# Mutating a minibinder against a Jatropha curcas phytocyanin

The starting design was a 76-residue minibinder that could not be placed reliably on its target, a phytocyanin domain-containing protein from Jatropha curcas.

Starting design: DDNSLESELLKLMIIKGELDREMRRLRKKGKNASDSDKEELEEYEDFYKRLIAHMAKVEAAMAAEEAAAAAKSQQQ

Target, possibly a single domain of the protein: MAWNLTVGAPNGGWNSKTQLQAWANSKFILVGDNLIFVYEPSEDNVLQVSKEDFYACESKNPIQAHNKSPTAINLPTLGLIYFISGKPGRCNQGVKVWINVLKPPLL

This is the structural model for those sequences.
């Protein structure tokens, strides 16, 4: 069974006012789950990036880019996945999150 | 909703139930367990520990919310 996890919900969203990493760390996120990013497209977008680019807030070479809200992203593999907003200054303002996707042995 | 603490706990309980059943099946094999069976059981046990630790965090958060709601009701 796949679960839909709205990033930052219920008390926040994909924005600089939400403690996104604390949200992510509070969730048990599994292979096959979906992340739902809700935001104002004029303020943010969703870029999947490498680990290096995540920490540098580098948006020039994203693995994937999404510009329409809501953005739904399926998590097909286990391991670390990194997202930033590519809008100017937003990643440095905290609009970024990394997720550790777990694979339950029964799936 | 999918993001409530109650929803999170329900997800974890479903997974726990599935793991409990499969781990019981493998443990019943005893000395008849293959090397593959033992490897699977170790993976299930490791994931189970993570699951139980996370369930404890969710339950603590739910208890904190309940306590906060009760305190607010007493003020009114």
């Amino acid at each position: 069974m796949a679960w839909n996890l709205t990033v930052g919900a219920p008390n926040g969203g994909w924005n600089s006012k939400t403690q996104l990493q604390a949200w992510a760390n509070s969730k048990f996120i599994l292979v096959g789950d979906n992340l739902i990013f809700v935001y104002e497209p004029s303020e943010d977008n969703v870029l999947q990036v490498s680990k290096e680019d995540f920490y540098a807030c580098e948006s020039k070479n994203p693995i994937q880019a999404h510009n329409k809200s809501p953005t739904a992203i399926n998590l097909p593999t286990l391991g670390l996945i990194y997202f930033i907003s590519g809008k100017p200054g937003r990643c440095n303002q905290g609009v970024k999150v990394w997720i550790n996707v777990l694979k339950p042995p029964l799936l | 909703d999918d993001n409530s603490l109650e929803s999170e706990l329900l997800k974890l309980m479903i997974i726990k139930g599935e793991l409990d059943r499969e781990m019981r099946r493998l443990r019943k094999k005893g000395k008849n367990a293959s090397d593959s069976d033992k490897e699977e059981l170790e993976e299930y046990e490791d994931f189970y520990k993570r699951l139980i630790a996370h369930m404890a965090k969710v339950e603590a958060a739910m208890a904190a919310e309940e306590a906060a709601a009760a305190a607010k009701s007493q003020q009114q």

All structures and changes in binding were computed, and none was checked by measurement. Each trial mutated the working design, meaning the best binder so far, and was compared with it. Residues belong to the binder unless marked as the target's.

## Trial 1: L19V

L19V, in the first helix, ranked about the same and was not kept. Neither version settled into a dependable pose, so there were no contacts to compare.

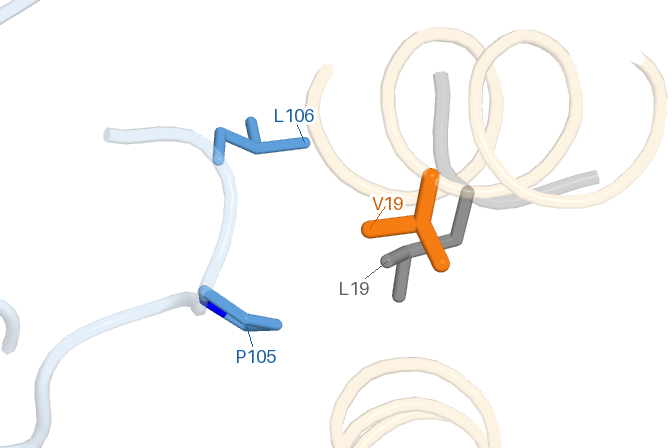
L19V with target P105 and L106, showing the old side chain in gray, the new one in orange and target residues in blue. These views use one predicted model apiece and draw its polar contacts as dashes; some don't hold up in repeat predictions, and the text doesn't count them.

## Trial 2: E18L

With E18L, also in the first helix, predicted binding improved. The binder now took a defined position, with L18 against target L106. Replacing a charge with a hydrocarbon side chain probably suited this nonpolar loop residue. The variant became the working design.

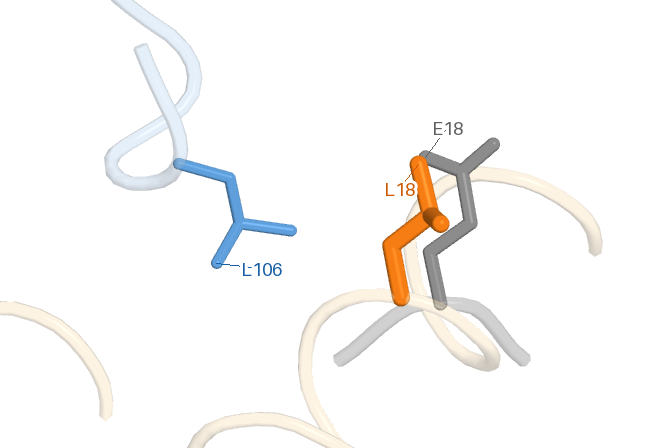
E18L with target L106.

## Trial 3: N3V+K11G

N3V+K11G ranked far worse and was dropped. N3, in the N-terminal loop, had hydrogen-bonded to target T6 and rested against target A9. K11, in the first helix, had lain along target W3 and L30, bonded to the target's F28 backbone and formed a salt bridge with target D33. Neither new side chain can make polar interactions, which may explain why no reliable pose remained, but their effects could not be separated.

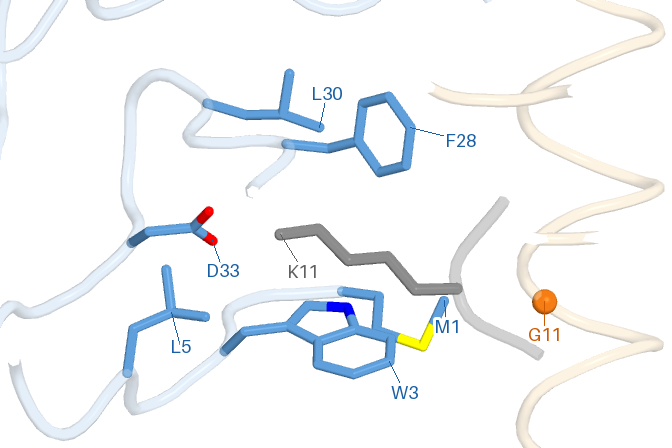
K11G with target W3, F28, L30 and D33.

## Trial 4: Y44L

The modelled interface improved with Y44L, in the second helix, and the mutation was kept. Leucine met target P105 and L106 as tyrosine had, while I15 gained contact with target P104 and F47 with target K103. The smaller side chain may have let both helices settle closer to this loop.

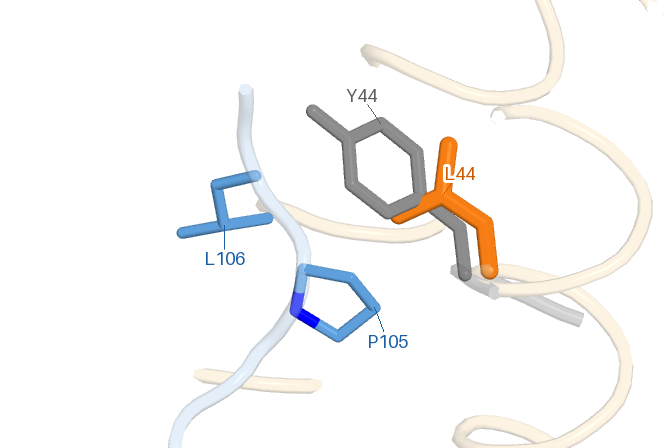
Y44L with target P105 and L106.

## Trial 5: H54W

H54W was predicted to bind far worse and was discarded. H54, in the second helix, had fitted against target S26, K27 and F28 and hydrogen-bonded to the target's S26 backbone. With tryptophan, the binder's placement became uncertain. The larger ring plausibly could not fit while preserving that bond.

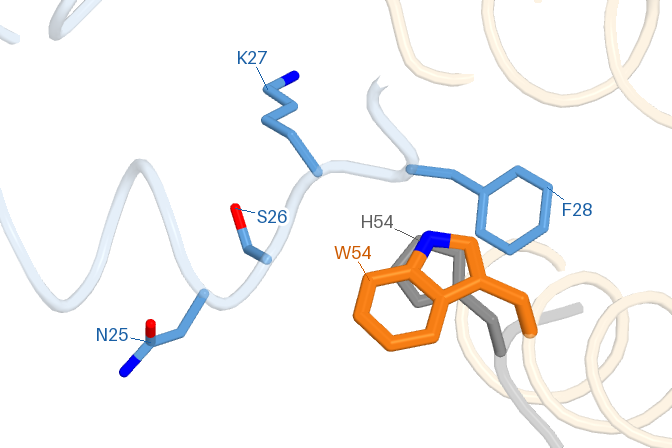
H54W with target N25, S26, K27 and F28.

## Trial 6: K11R+L18R

K11R+L18R was far inferior by the score and was not kept. R11 retained the packing on target W3 and L30 and the salt bridge to target D33, but lost the bond to the target's F28 backbone. L18 by now only grazed target L106, and R18 lay against target L107. D2 lost its contacts with target W3 and N4, and N3 its bond to the target's T6 backbone. Either arginine could have shifted the binder enough to loosen its N-terminal loop.

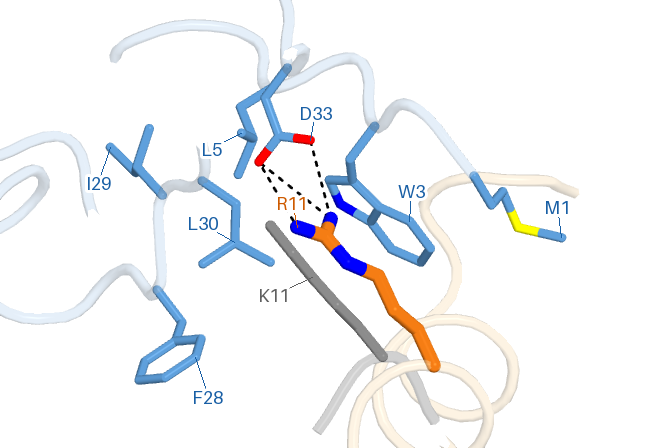
K11R with target W3, F28, L30 and D33.

## Trial 7: L19V

On this working design, L19V reduced predicted binding, so leucine stayed. L19 had packed against target L106, whereas valine found no lasting partner, probably because it is shorter. Contacts of I15 with target P104, F47 with target K103 and H54 with target S26 also disappeared.

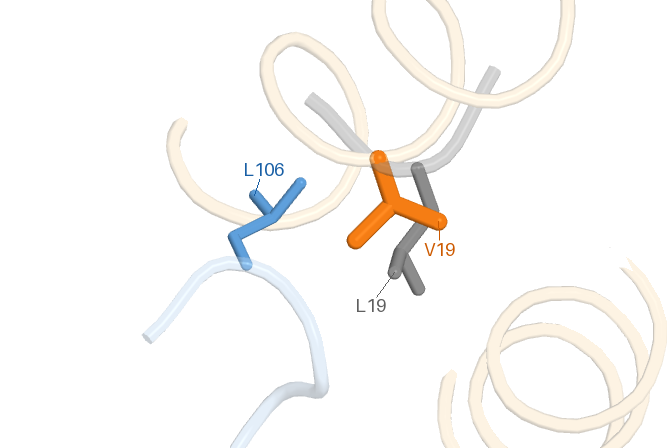
L19V with target L106.

## Trial 8: S7E

S7E, in the first helix, ranked far worse and was set aside. Both side chains only brushed target W3, so the local contact explained little. Elsewhere, D2 came away from target W3, and I15 from target L30 and P104. The longer, charged side chain may have disturbed how the helix sat.

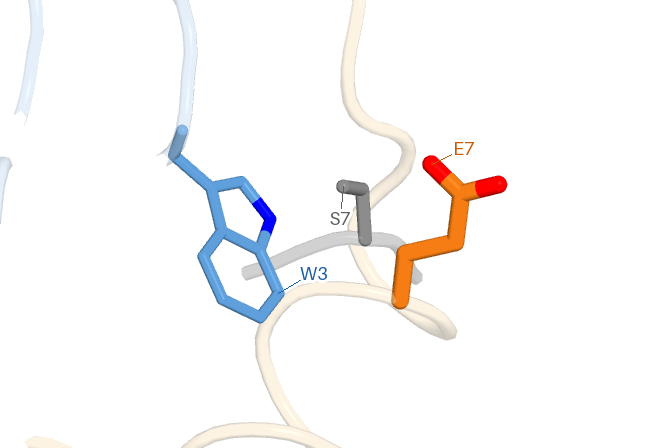
S7E with target W3.

## Trial 9: E8L+E40L

E8L+E40L ranked better, and both mutations were carried forward. In the first helix, position 8 traded a hydrogen bond to the target's F28 backbone for faint contact with target S26 and F28. In the second, position 40 went from skimming target L106 to skimming target P105. I15 lost target P104, and H54 lost target K27. These contacts did not explain the gain. Removing charge at the interface edge may have helped, but neither mutation was tested alone.

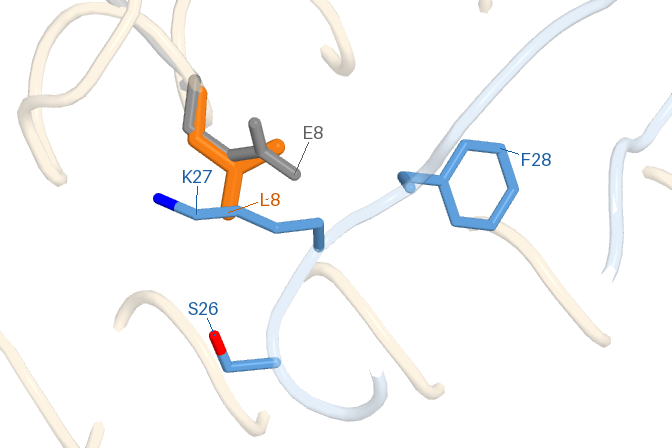
E8L with target S26, K27 and F28.

## Trial 10: N3D

N3D was superior by the score and joined the working design. Aspartate kept the packing on target T6 and A9, the bond to the target's T6 backbone and the bond from its own backbone to target K27. It also restored a further hydrogen bond to target T6 that N3 had made in an earlier design, although D2 stopped packing against target N4. A carboxylate is a strong acceptor and probably suited the threonine hydroxyl.

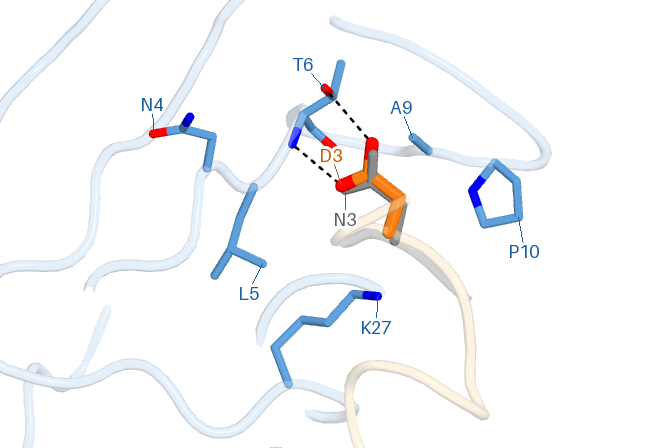
N3D with target T6, A9 and K27.

## Trial 11: R50I

Predicted binding was essentially unchanged by R50I, in the second helix, and arginine stayed. R50 had lain across target F28 and L102. Isoleucine reached only the former, and L19 lost target L106, apparently at little net cost.

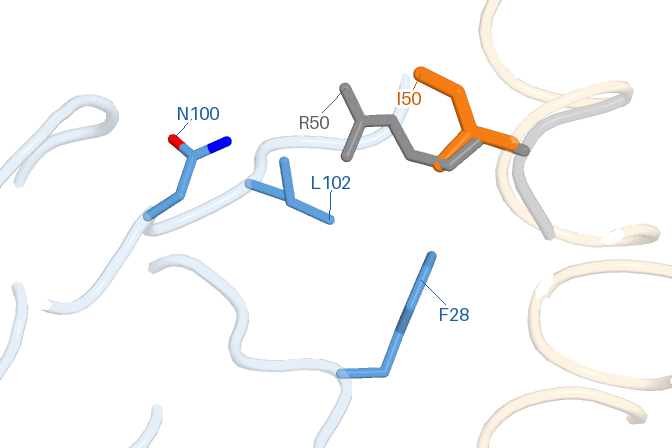
R50I with target F28, N100 and L102.

## Trial 12: L19V

L19V, applied to the updated working design, was predicted to bind worse and was dropped. Valine gave up target L106 for a glancing contact with target L107. L18 gained packing on target L107 and L40 on target L106, but F47 lost target L102 and K103. As in trial 7, shortening this side chain seemed to loosen the target loop's fit against F47.

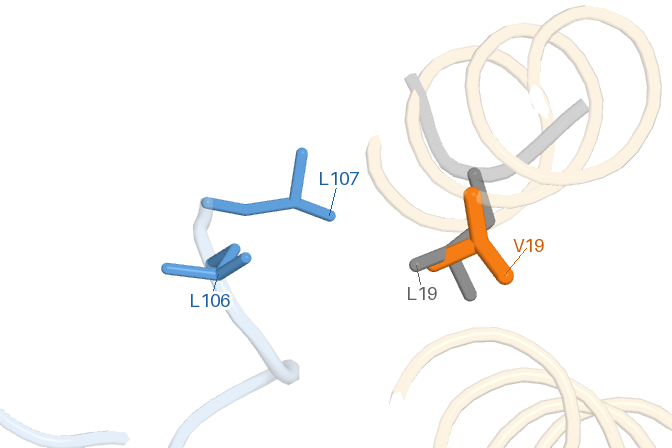
L19V with target L106 and L107.

## Trial 13: R50Y

R50Y ranked about level with the working design and was not adopted. Tyrosine covered target F28 and L102 as arginine had. L18 gained target L107, while L19 lost target L106 and F47 lost target K103. Together with R50I, this suggested that position 50 did not need a positive charge.

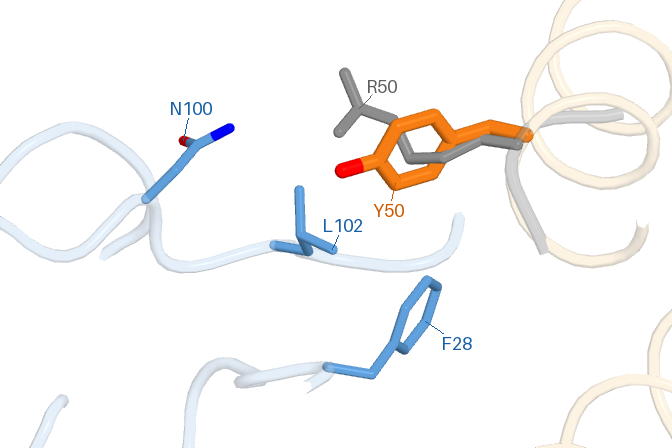
R50Y with target F28, N100 and L102.

## Trial 14: D2M

The modelled interface deteriorated sharply with D2M, which was discarded. D2, in the N-terminal loop, had rested on target W3 and hydrogen-bonded to the backbone of target N4, both in a strand. The variant could not be placed with confidence, perhaps because methionine is a poor substitute for a short polar acceptor.

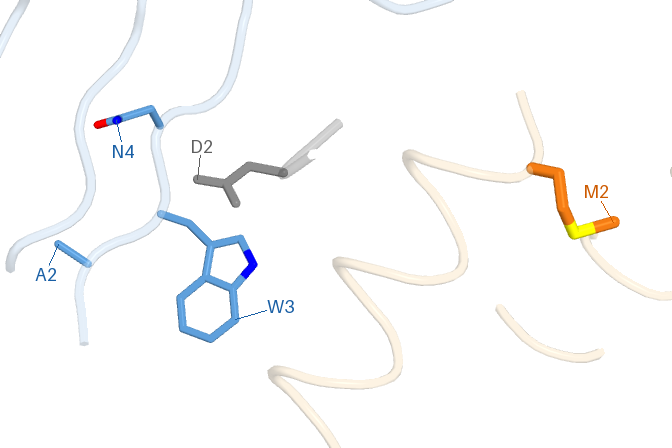
D2M, laid onto the earlier design's pose, with target A2, W3 and N4.

## Trial 15: K11Y+R50S

K11Y+R50S greatly reduced predicted binding and was not kept. No dependable pose remained. Tyrosine cannot reproduce the salt bridge from K11 to target D33, and serine is probably too short to cover target F28 and L102 as R50 had. Either loss, or both, could have been responsible.

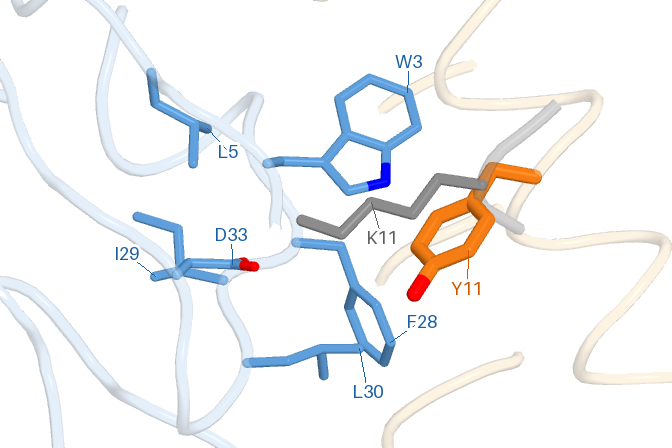
K11Y with target W3, F28, L30 and D33.

## Trial 16: D2V+E43T

D2V+E43T ranked far worse, leaving the working design as it was. D2 had held target W3 and N4, and E43, in the second helix, had leaned on target P105. The variant had no reliable placement. Losing aspartate was a plausible cause given D2M, though E43T may have contributed.

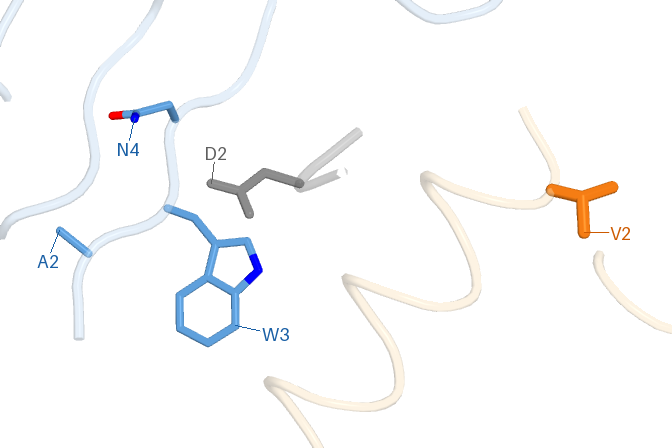
D2V, laid onto the earlier design's pose, with target A2, W3 and N4.

## Final design: N3D+E8L+E18L+E40L+Y44L

The best design came from trial 10. It ranked far better than the start and had a confidently predicted interface.

Final sequence: DDDSLESLLLKLMIIKGLLDREMRRLRKKGKNASDSDKELLEELEDFYKRLIAHMAKVEAAMAAEEAAAAAKSQQQ

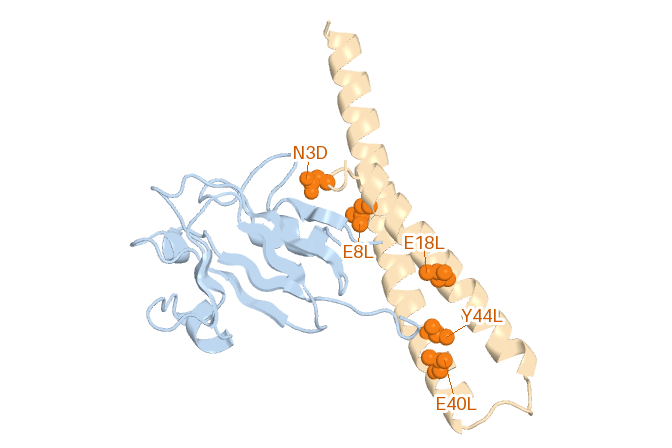
The final complex, with the target in pale blue, the binder in pale orange and side chains that differ from the start as orange spheres.

## What this target wants from a binder

The predictions favored short polar side chains along the target strand from W3 to T6, with aspartates at binder positions 2 and 3 and a serine at 7 that bonded to target W3 in the final model. K11 combined packing with a backbone hydrogen bond and a salt bridge to target D33. Every variant replacing it ranked far worse, though each carried a second mutation.

Target F28 was surrounded by L12, F47, R50, L51 and H54, with the histidine also bonding to the target backbone at S26 and K27. Position 50 tolerated isoleucine or tyrosine.

Along the target loop from L102 to L106, the predictions favored largely nonpolar packing. I15, L19, L44 and F47 supplied it, joined by E22 and E43. Leucine was preferred to valine at 19, to tyrosine at 44 and to glutamate at 18, although L18 was not a final contact. Leucines at 8 and 40 helped as a pair.

The predictions argued against a hydrophobic residue at 2, glutamate at 7, a shorter side chain at 19 and a ring as large as tryptophan at 54.